# Substitutions in a minibinder against a Mov34/MPN/PAD-1 family protein

The target is a Mov34/MPN/PAD-1 family protein from Pseudomonadota, possibly a single domain of it.

Target sequence: MLYVSSWSALDRRVLLSFSDAVIAVFQTYVQDRQAGYEAGGILMGTVHGQHMLVSEATQPTPHDRRSRFRFERSTRNHQGMASLRWRKSCGTVRYLGDWHTHPEESPIPSNIDRKEWAKLACQRQDGRPSLCVIVGSASLFVSLAFKNGAIEKLASIPG

Starting binder sequence: SEEEKKLMIRAVKRFVDDFVEYSGGKLSKKAKKQLKKAEKKLIKAAKKGDKKVVVELPDGFGPIPLSFLYKIYKNALQ

Predicted starting complex, target first:
Amino acid sequence: MLYVSSWSALDRRVLLSFSDAVIAVFQTYVQDRQAGYEAGGILMGTVHGQHMLVSEATQPTPHDRRSRFRFERSTRNHQGMASLRWRKSCGTVRYLGDWHTHPEESPIPSNIDRKEWAKLACQRQDGRPSLCVIVGSASLFVSLAFKNGAIEKLASIPG
Amino acid sequence: SEEEKKLMIRAVKRFVDDFVEYSGGKLSKKAKKQLKKAEKKLIKAAKKGDKKVVVELPDGFGPIPLSFLYKIYKNALQ
């Protein structure tokens, strides 16, 4: 199964691409309805104004809490990974947002997801929106969460 | 390759068409002029295979390299 890698928001005024490496992480951890545990991590990459190239996704760690219905990332391990990548890239690869899995084919954020995304966006110190991705079994839900509480769903760029 | 250059040109044209289509008719004369200049620069760069060329786009879209546009639109053209 191939997830769509190119996405847009705000009438194509914000462009985003997931690298093959990020898509591969999503495919590795996709949750099925019968056996899989929820997975997640953070998303990192480069920015060009409002536009984003998502180049890295962290993977679940032994310190993360996982169940069928909930993923709680260990802040220490994922923050450490983001800081290391930022330093190694001389400040060009940065934290962009978070990803997690849902078992359904076409995922829709829960009320809990929306509240967590608002919290993440409010806590950002760089003023950028938080990229918030749900990986479903057949498709992605891709969104930007803003400090003002707005959530903007991205649309795939069709082939 | 010549095939890649042709694909980059198509990607630029598709991007410009989308930019205009999704403006909803709200592009100023200045923005249209700037977009046309940017398109010419990107097509010239694509013909040379120069993916690092960066253009400024109107209405707060900001600077964007040809390589990024190509990555976004490459698979949409197939």

None of these binders has been made or assayed; all structures and binding effects are computed predictions.

1. The Ser23Asn/Asp59Glu/Ala76Val variant is assessed first, and its predicted binding is stronger than that of the starting design. In the binder's first helix, Ser23 only grazes target Arg13, whereas Asn23 hydrogen-bonds to the backbone of target Asp11. In the third helix, Val76 rests against target Ile157, which alanine merely brushes. Loop position 59 has no persistent contact before or after. The trial cannot apportion credit, and all three substitutions enter the template, the best design so far, on which each trial builds.

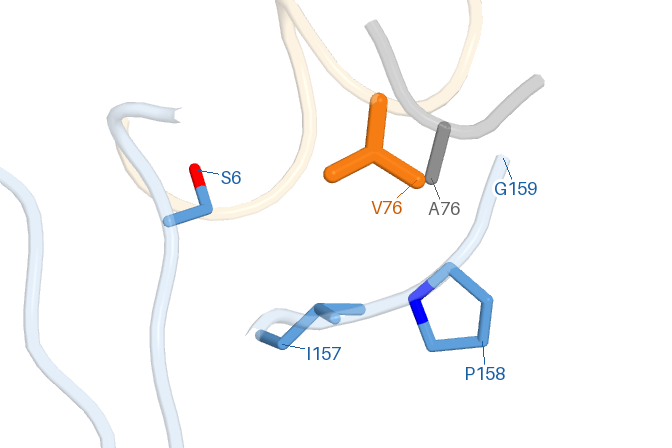
Ala76Val near target Ile157, Pro158 and Gly159, with the old side chain gray, the new one orange and target residues blue. Here and below, any dashes link polar atoms that lie close in one sampled model; the discussion ignores those that don't recur across predictions.

2. With Tyr22Lys, the modelled association with the target deteriorates sharply. The first-helix tyrosine lies against target Leu10, Asp11 and Arg12. Lysine keeps the latter two contacts but brings a positive charge close to Arg12, so repulsion and the loss of a suitably sized ring probably both contribute.

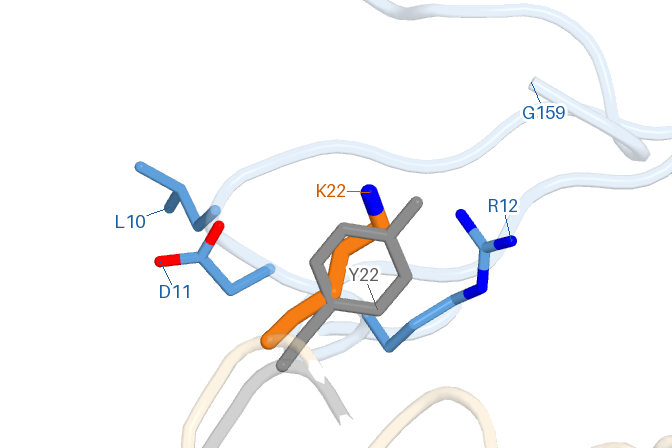
Tyr22Lys beside target Leu10, Asp11 and Arg12.

3. Val76Ala, compared with the template, produces much looser predicted binding. Alanine gives up the contact with target Ile157 and only skims Pro158 and Gly159. This reversion isolates one substitution of the first trial, and suggests that the target's C-terminal segment calls for more hydrophobic bulk than a methyl group offers.

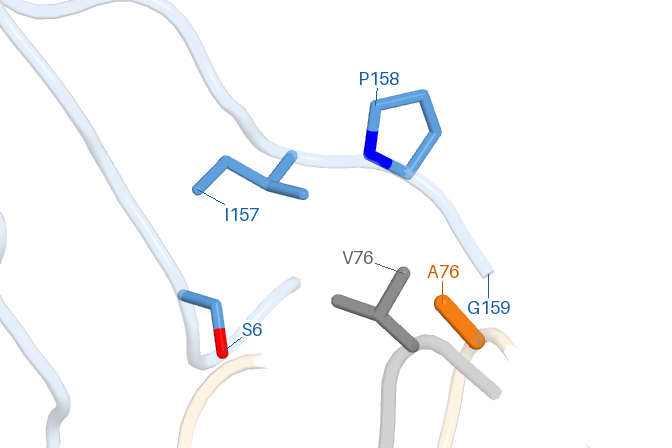
Val76Ala near target Ile157, Pro158 and Gly159.

4. For Ile72Met, computed binding is far weaker than the template's. In the third helix, Ile72 sits against target strand residues Leu15, Leu16 and Ser17, while its backbone hydrogen-bonds to target Ser6. The variant cannot be placed reliably on the target, so its contacts are unknown. Methionine is also hydrophobic, which hints that a compact, β-branched shape matters here.

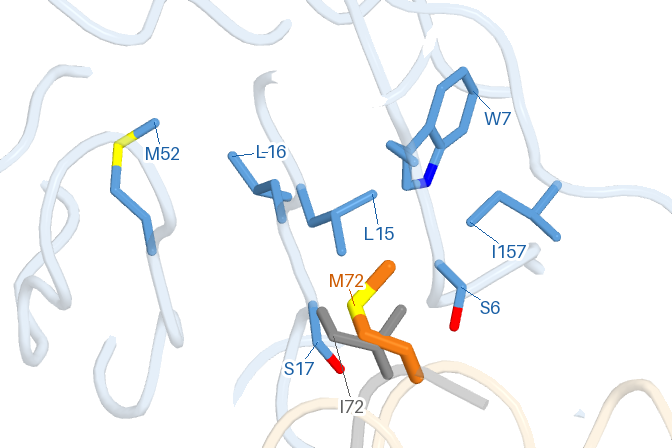
Ile72Met near target Ser6, Leu15, Leu16 and Ser17.

5. With Ile64Val/Pro65Val/Ile72Glu, the predicted association worsens greatly, and no trustworthy binding arrangement emerges. In the template, binder loop residues Ile64 and Pro65 meet target His51 and His48, respectively. The variant shortens the first, frees the backbone of the second and introduces a charge where Ile72 meets the target's leucines. Any of these could be responsible.

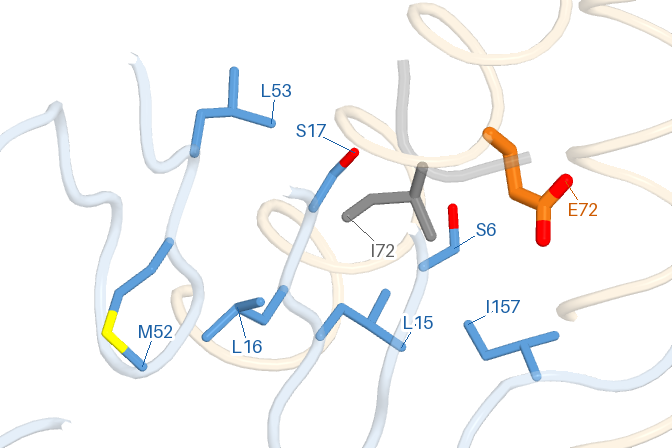
Ile72Glu near target Leu15, Leu16 and Ser17, with the variant overlaid on the template's pose.

6. Lys51Glu is expected to produce much looser binding than the template. Binder Lys51 lies in a loop without lasting target contact, yet reversing its charge leaves the binder's placement uncertain. The contacts do not explain this result.

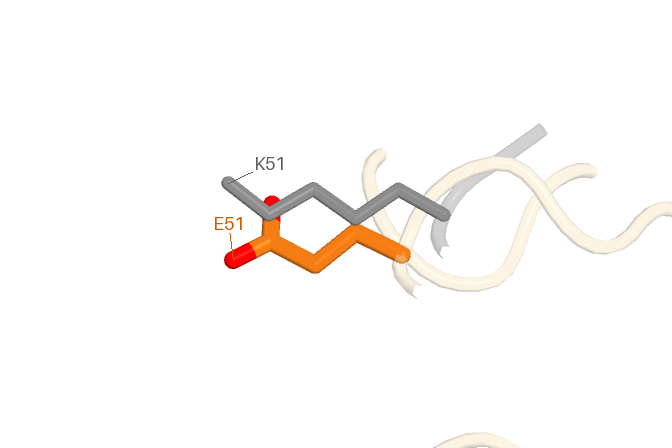
Lys51Glu, with no target residue near enough to be drawn.

7. The Arg14Leu variant has weaker predicted binding than the template. From the first helix, Arg14 hydrogen-bonds to the backbone of target Pro158, although it also approaches the like-charged target Arg12. Leucine makes no sustained contact. The hydrogen bond may therefore be worth more than the repulsion costs.

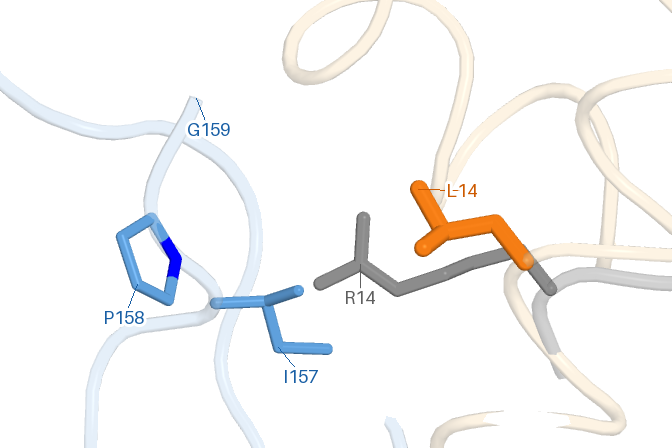
Arg14Leu near target Ile157, Pro158 and Gly159.

8. With Asp18Glu, the computed association declines markedly. Asp18, in the first helix, both lies against target Arg12 and forms a salt bridge with it. Glutamate preserves the bridge but not the close fit, and the bond from binder Arg14 to target Pro158 disappears. The extra methylene group plausibly upsets the spacing, so the charge alone seems insufficient.

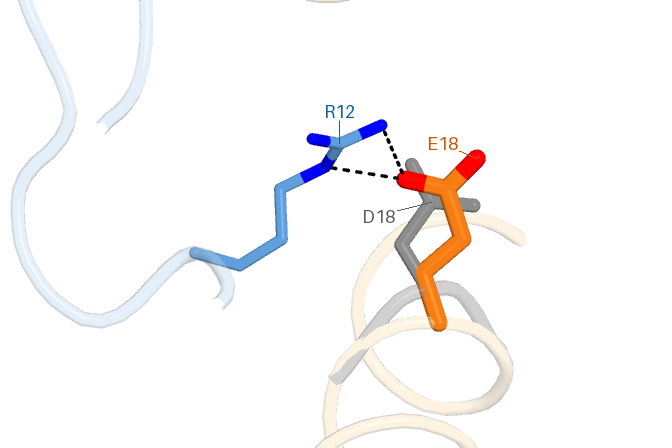
Asp18Glu beside target Arg12.

9. Phe19Val produces much tighter predicted binding than the template. Both residues make only glancing contact with target Arg12, and the differences arise elsewhere. Binder Asn23 and Glu59 gain hydrogen bonds to target Arg13, the latter through the backbone, and binder Val54 reaches target His48, while the contacts with target Leu10 and Leu16 lapse. A smaller side chain in the first helix may let the helix and loop settle more favorably. Val19 joins the template.

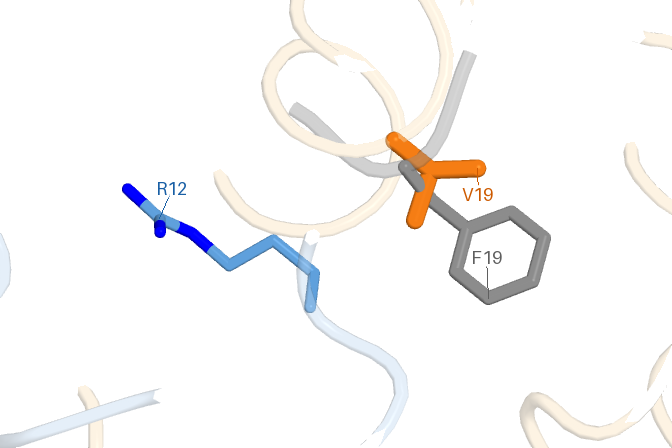
Phe19Val near target Arg12.

10. For Lys71Leu, modelled binding is far weaker than that of the new template. Lys71, in the third helix, rests on target Leu53, presumably through its aliphatic stem. Leucine loses this contact and only brushes target Ser6. The position appears to favor lysine's slender reach, and perhaps its charge, over hydrophobicity alone.

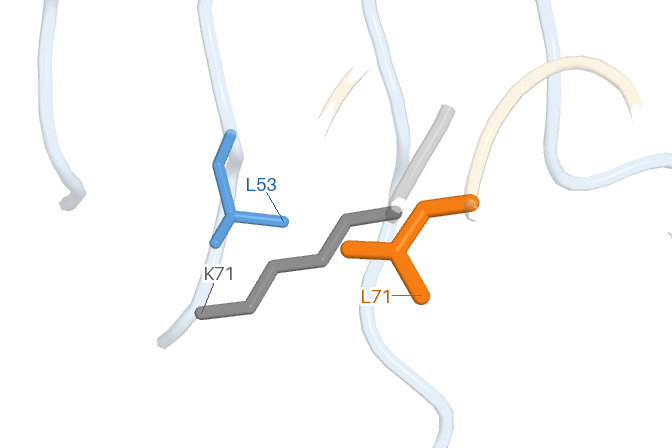
Lys71Leu near target Leu53.

11. With Gly60Pro/Ile64Ser/Val76Thr, the predicted association deteriorates severely, and the complex cannot be modelled with confidence. In the template, Gly60 makes a backbone hydrogen bond to target Gln50, while Ile64 and Val76 cover target His51 and Ile157. Proline constrains the loop and lacks an amide hydrogen, and the other substitutions make nonpolar contacts polar. Their separate effects remain unresolved.

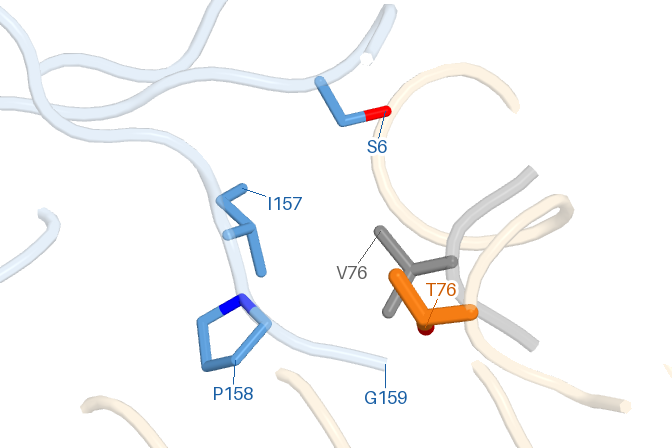
Val76Thr near target Ile157, Pro158 and Gly159, with the variant overlaid on the template's pose.

12. Phe61Glu/Phe68Tyr/Lys71Gln yields far looser computed binding than the template, with no dependable placement. Binder loop residue Phe61 lies along target Arg12 and Arg13 and forms a backbone hydrogen bond with target His51. Phe68, in the third helix, covers target Thr46 to His48 and His51 to Leu53. Removing one ring, adding a hydroxyl to the other and neutralizing Lys71 could each be costly.

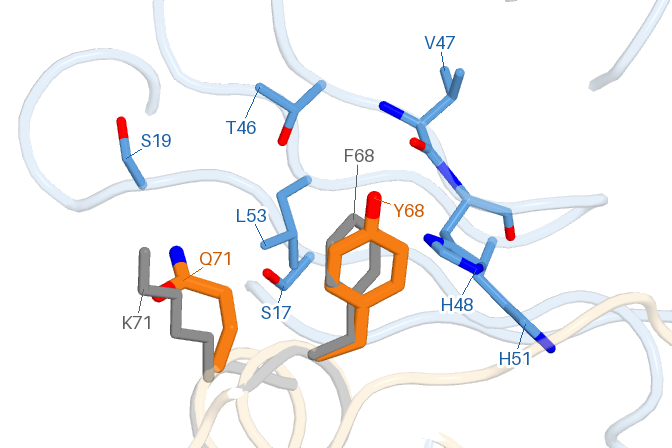
Phe68Tyr/Lys71Gln near target Ser17, His48, His51 and Leu53, with the variant overlaid on the template's pose.

13. The Lys71Arg variant is predicted to bind more weakly than the template. Arginine retains the contact with target Leu53 and adds a hydrogen bond to target Ser17, but binder Arg14 and Val54 lose their contacts with the target. Its length and charge may explain why it costs less than leucine, while its broader tip perhaps shifts the binder.

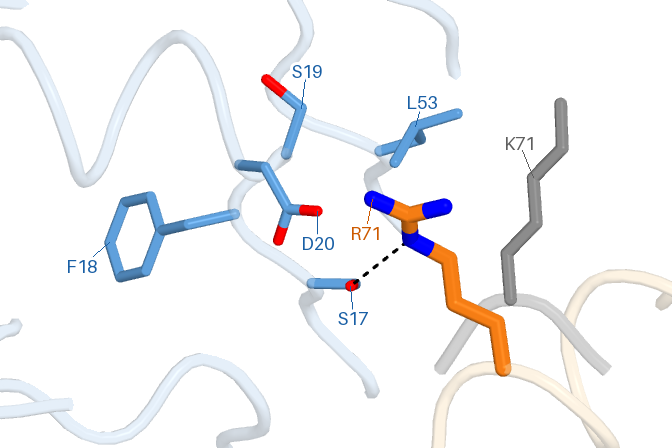
Lys71Arg near target Ser17, Ser19, Asp20 and Leu53.

14. With Pro63Glu, the modelled association falls off steeply. The proline of the binder's loop sits against target His48, whereas glutamate only skirts His48 and His51, and binder Phe68 loses contact with target Thr46. The ring probably supplies both a nonpolar surface and a constraint on the loop's shape.

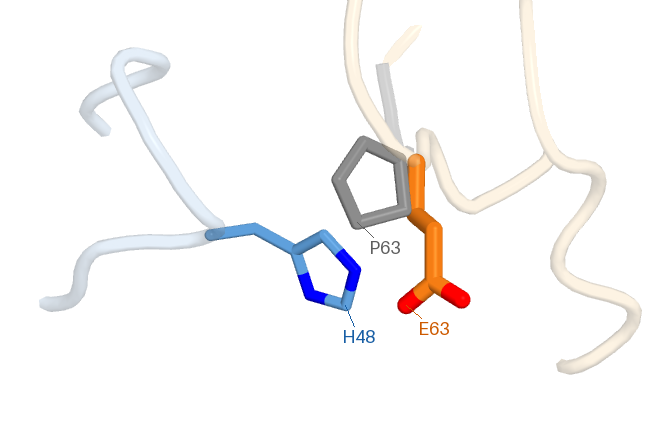
Pro63Glu beside target His48.

15. Tyr22Phe/Ile72Val/Val76Leu produces predicted binding about equivalent to the template's. Phe22 keeps the contacts with target Asp11 and Arg12, suggesting that the hydroxyl is dispensable. Val72 retains the backbone bond to target Ser6 but no longer reaches target Leu15 or Leu53, and Leu76 meets target Pro158 instead of Ile157. Binder Phe68 gains target Leu15 and Leu16, and binder Glu59 forms a salt bridge with target Arg13, possibly offsetting the losses, which include the Arg14 hydrogen bond. The template is unchanged.

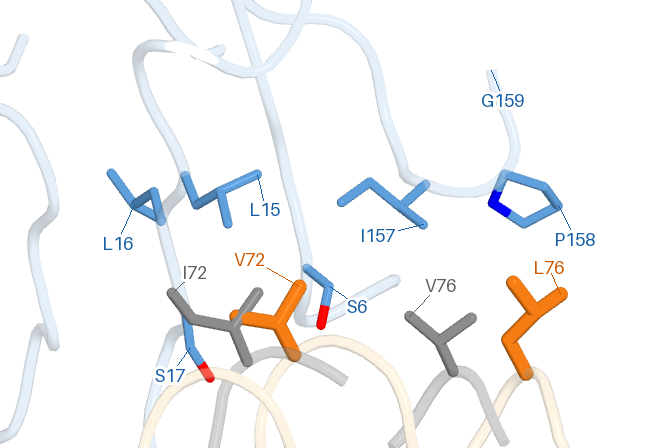
Ile72Val/Val76Leu near target Ser6, Leu15, Ile157 and Pro158.

16. For Glu59Asp/Phe61Glu/Pro63Leu, expected binding is far weaker than the template's, and the binder finds no well-defined position. All three sites lie in the loop that spans target Arg13, His48 and His51. Phe61Glu again accompanies a large loss, but shortening Glu59 or replacing the proline ring beside target His48 may equally contribute.

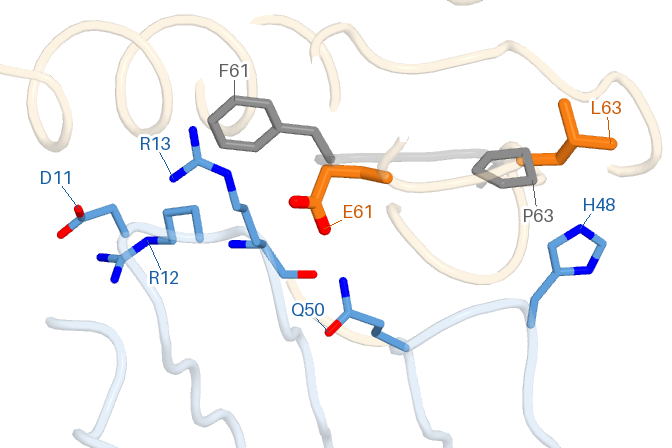
Phe61Glu/Pro63Leu near target Arg12, Arg13 and His48, with the variant overlaid on the template's pose.

17. With Arg14Met/Lys71Leu/Tyr73Asp, the computed association is greatly impaired, and the binding geometry is uncertain. Methionine cannot reproduce the arginine's side-chain bond to target Pro158, and aspartate puts a charge where third-helix Tyr73 meets target Ile157. Because Lys71Leu is already strongly unfavorable alone, little can be concluded about the other two.

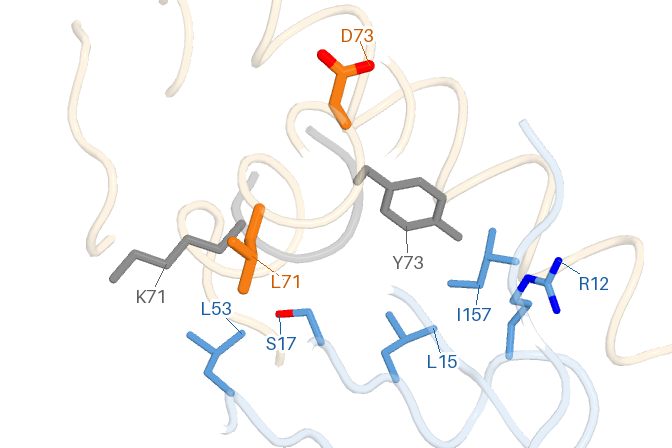
Lys71Leu/Tyr73Asp near target Leu15, Leu53 and Ile157, with the variant overlaid on the template's pose.

18. Tyr22Trp gives much looser predicted binding than the template. Tyrosine lies against target Asp11 and Arg12, whereas tryptophan only grazes target Ser8 and Asp11. Taken with the lysine and phenylalanine variants, this suggests that the site suits a single aromatic ring and accommodates the larger indole poorly.

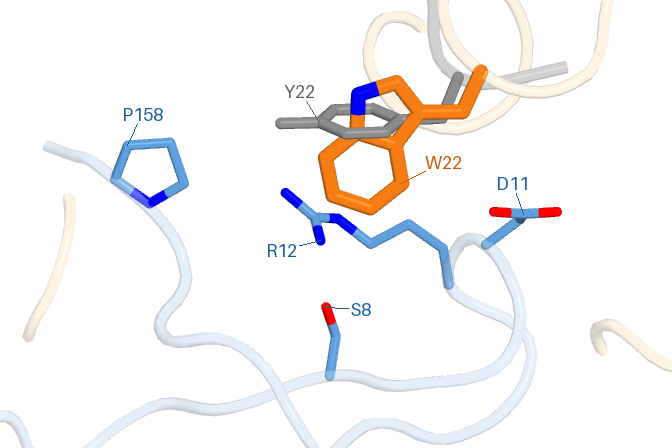
Tyr22Trp near target Ser8, Asp11 and Arg12.

The best design overall is that of trial 9, carrying Phe19Val/Ser23Asn/Asp59Glu/Ala76Val. It is predicted to bind far better than the starting design, with a confidently modelled interface.

Final binder sequence: SEEEKKLMIRAVKRFVDDVVEYNGGKLSKKAKKQLKKAEKKLIKAAKKGDKKVVVELPEGFGPIPLSFLYKIYKNVLQ

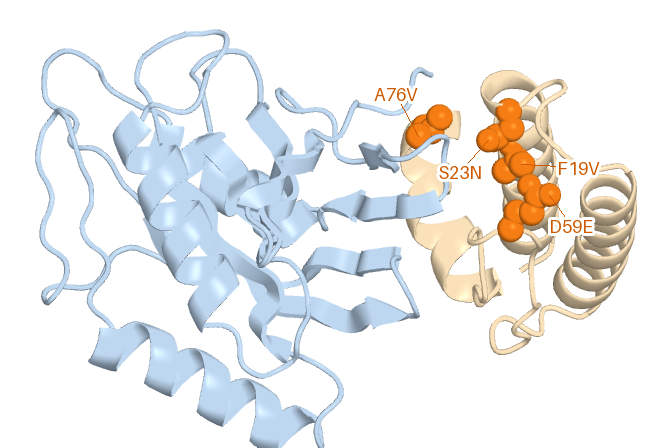
The final complex, with the target pale blue, the binder pale orange and the side chains that differ from the start as orange spheres.

At the target's Asp11 to Arg13 segment, the predictions favor a short acidic side chain at binder position 18 and a single aromatic ring at 22, supported by the hydrogen bonds of Asn23 and by valine rather than phenylalanine at 19. Around target His48 and His51, they favor proline at 63, within a loop whose Gly60, Phe61, Ile64 and Pro65 also make contact but are varied only in combination.

Along the target's strands, the favored third helix presents Phe68 as a broad hydrophobic contact, lysine at 71 against target Leu53, and a β-branched hydrophobic residue at 72. At the target's C-terminus, the models favor Arg14 and a nonpolar residue larger than alanine at 76, with Tyr73 alongside. They disfavor lysine or tryptophan at 22, glutamate at 18, 51 or 63, leucine at 14, leucine or arginine at 71, and methionine at 72. Several of these substitutions preserve charge or hydrophobicity, so length and shape appear to matter as much as chemical class.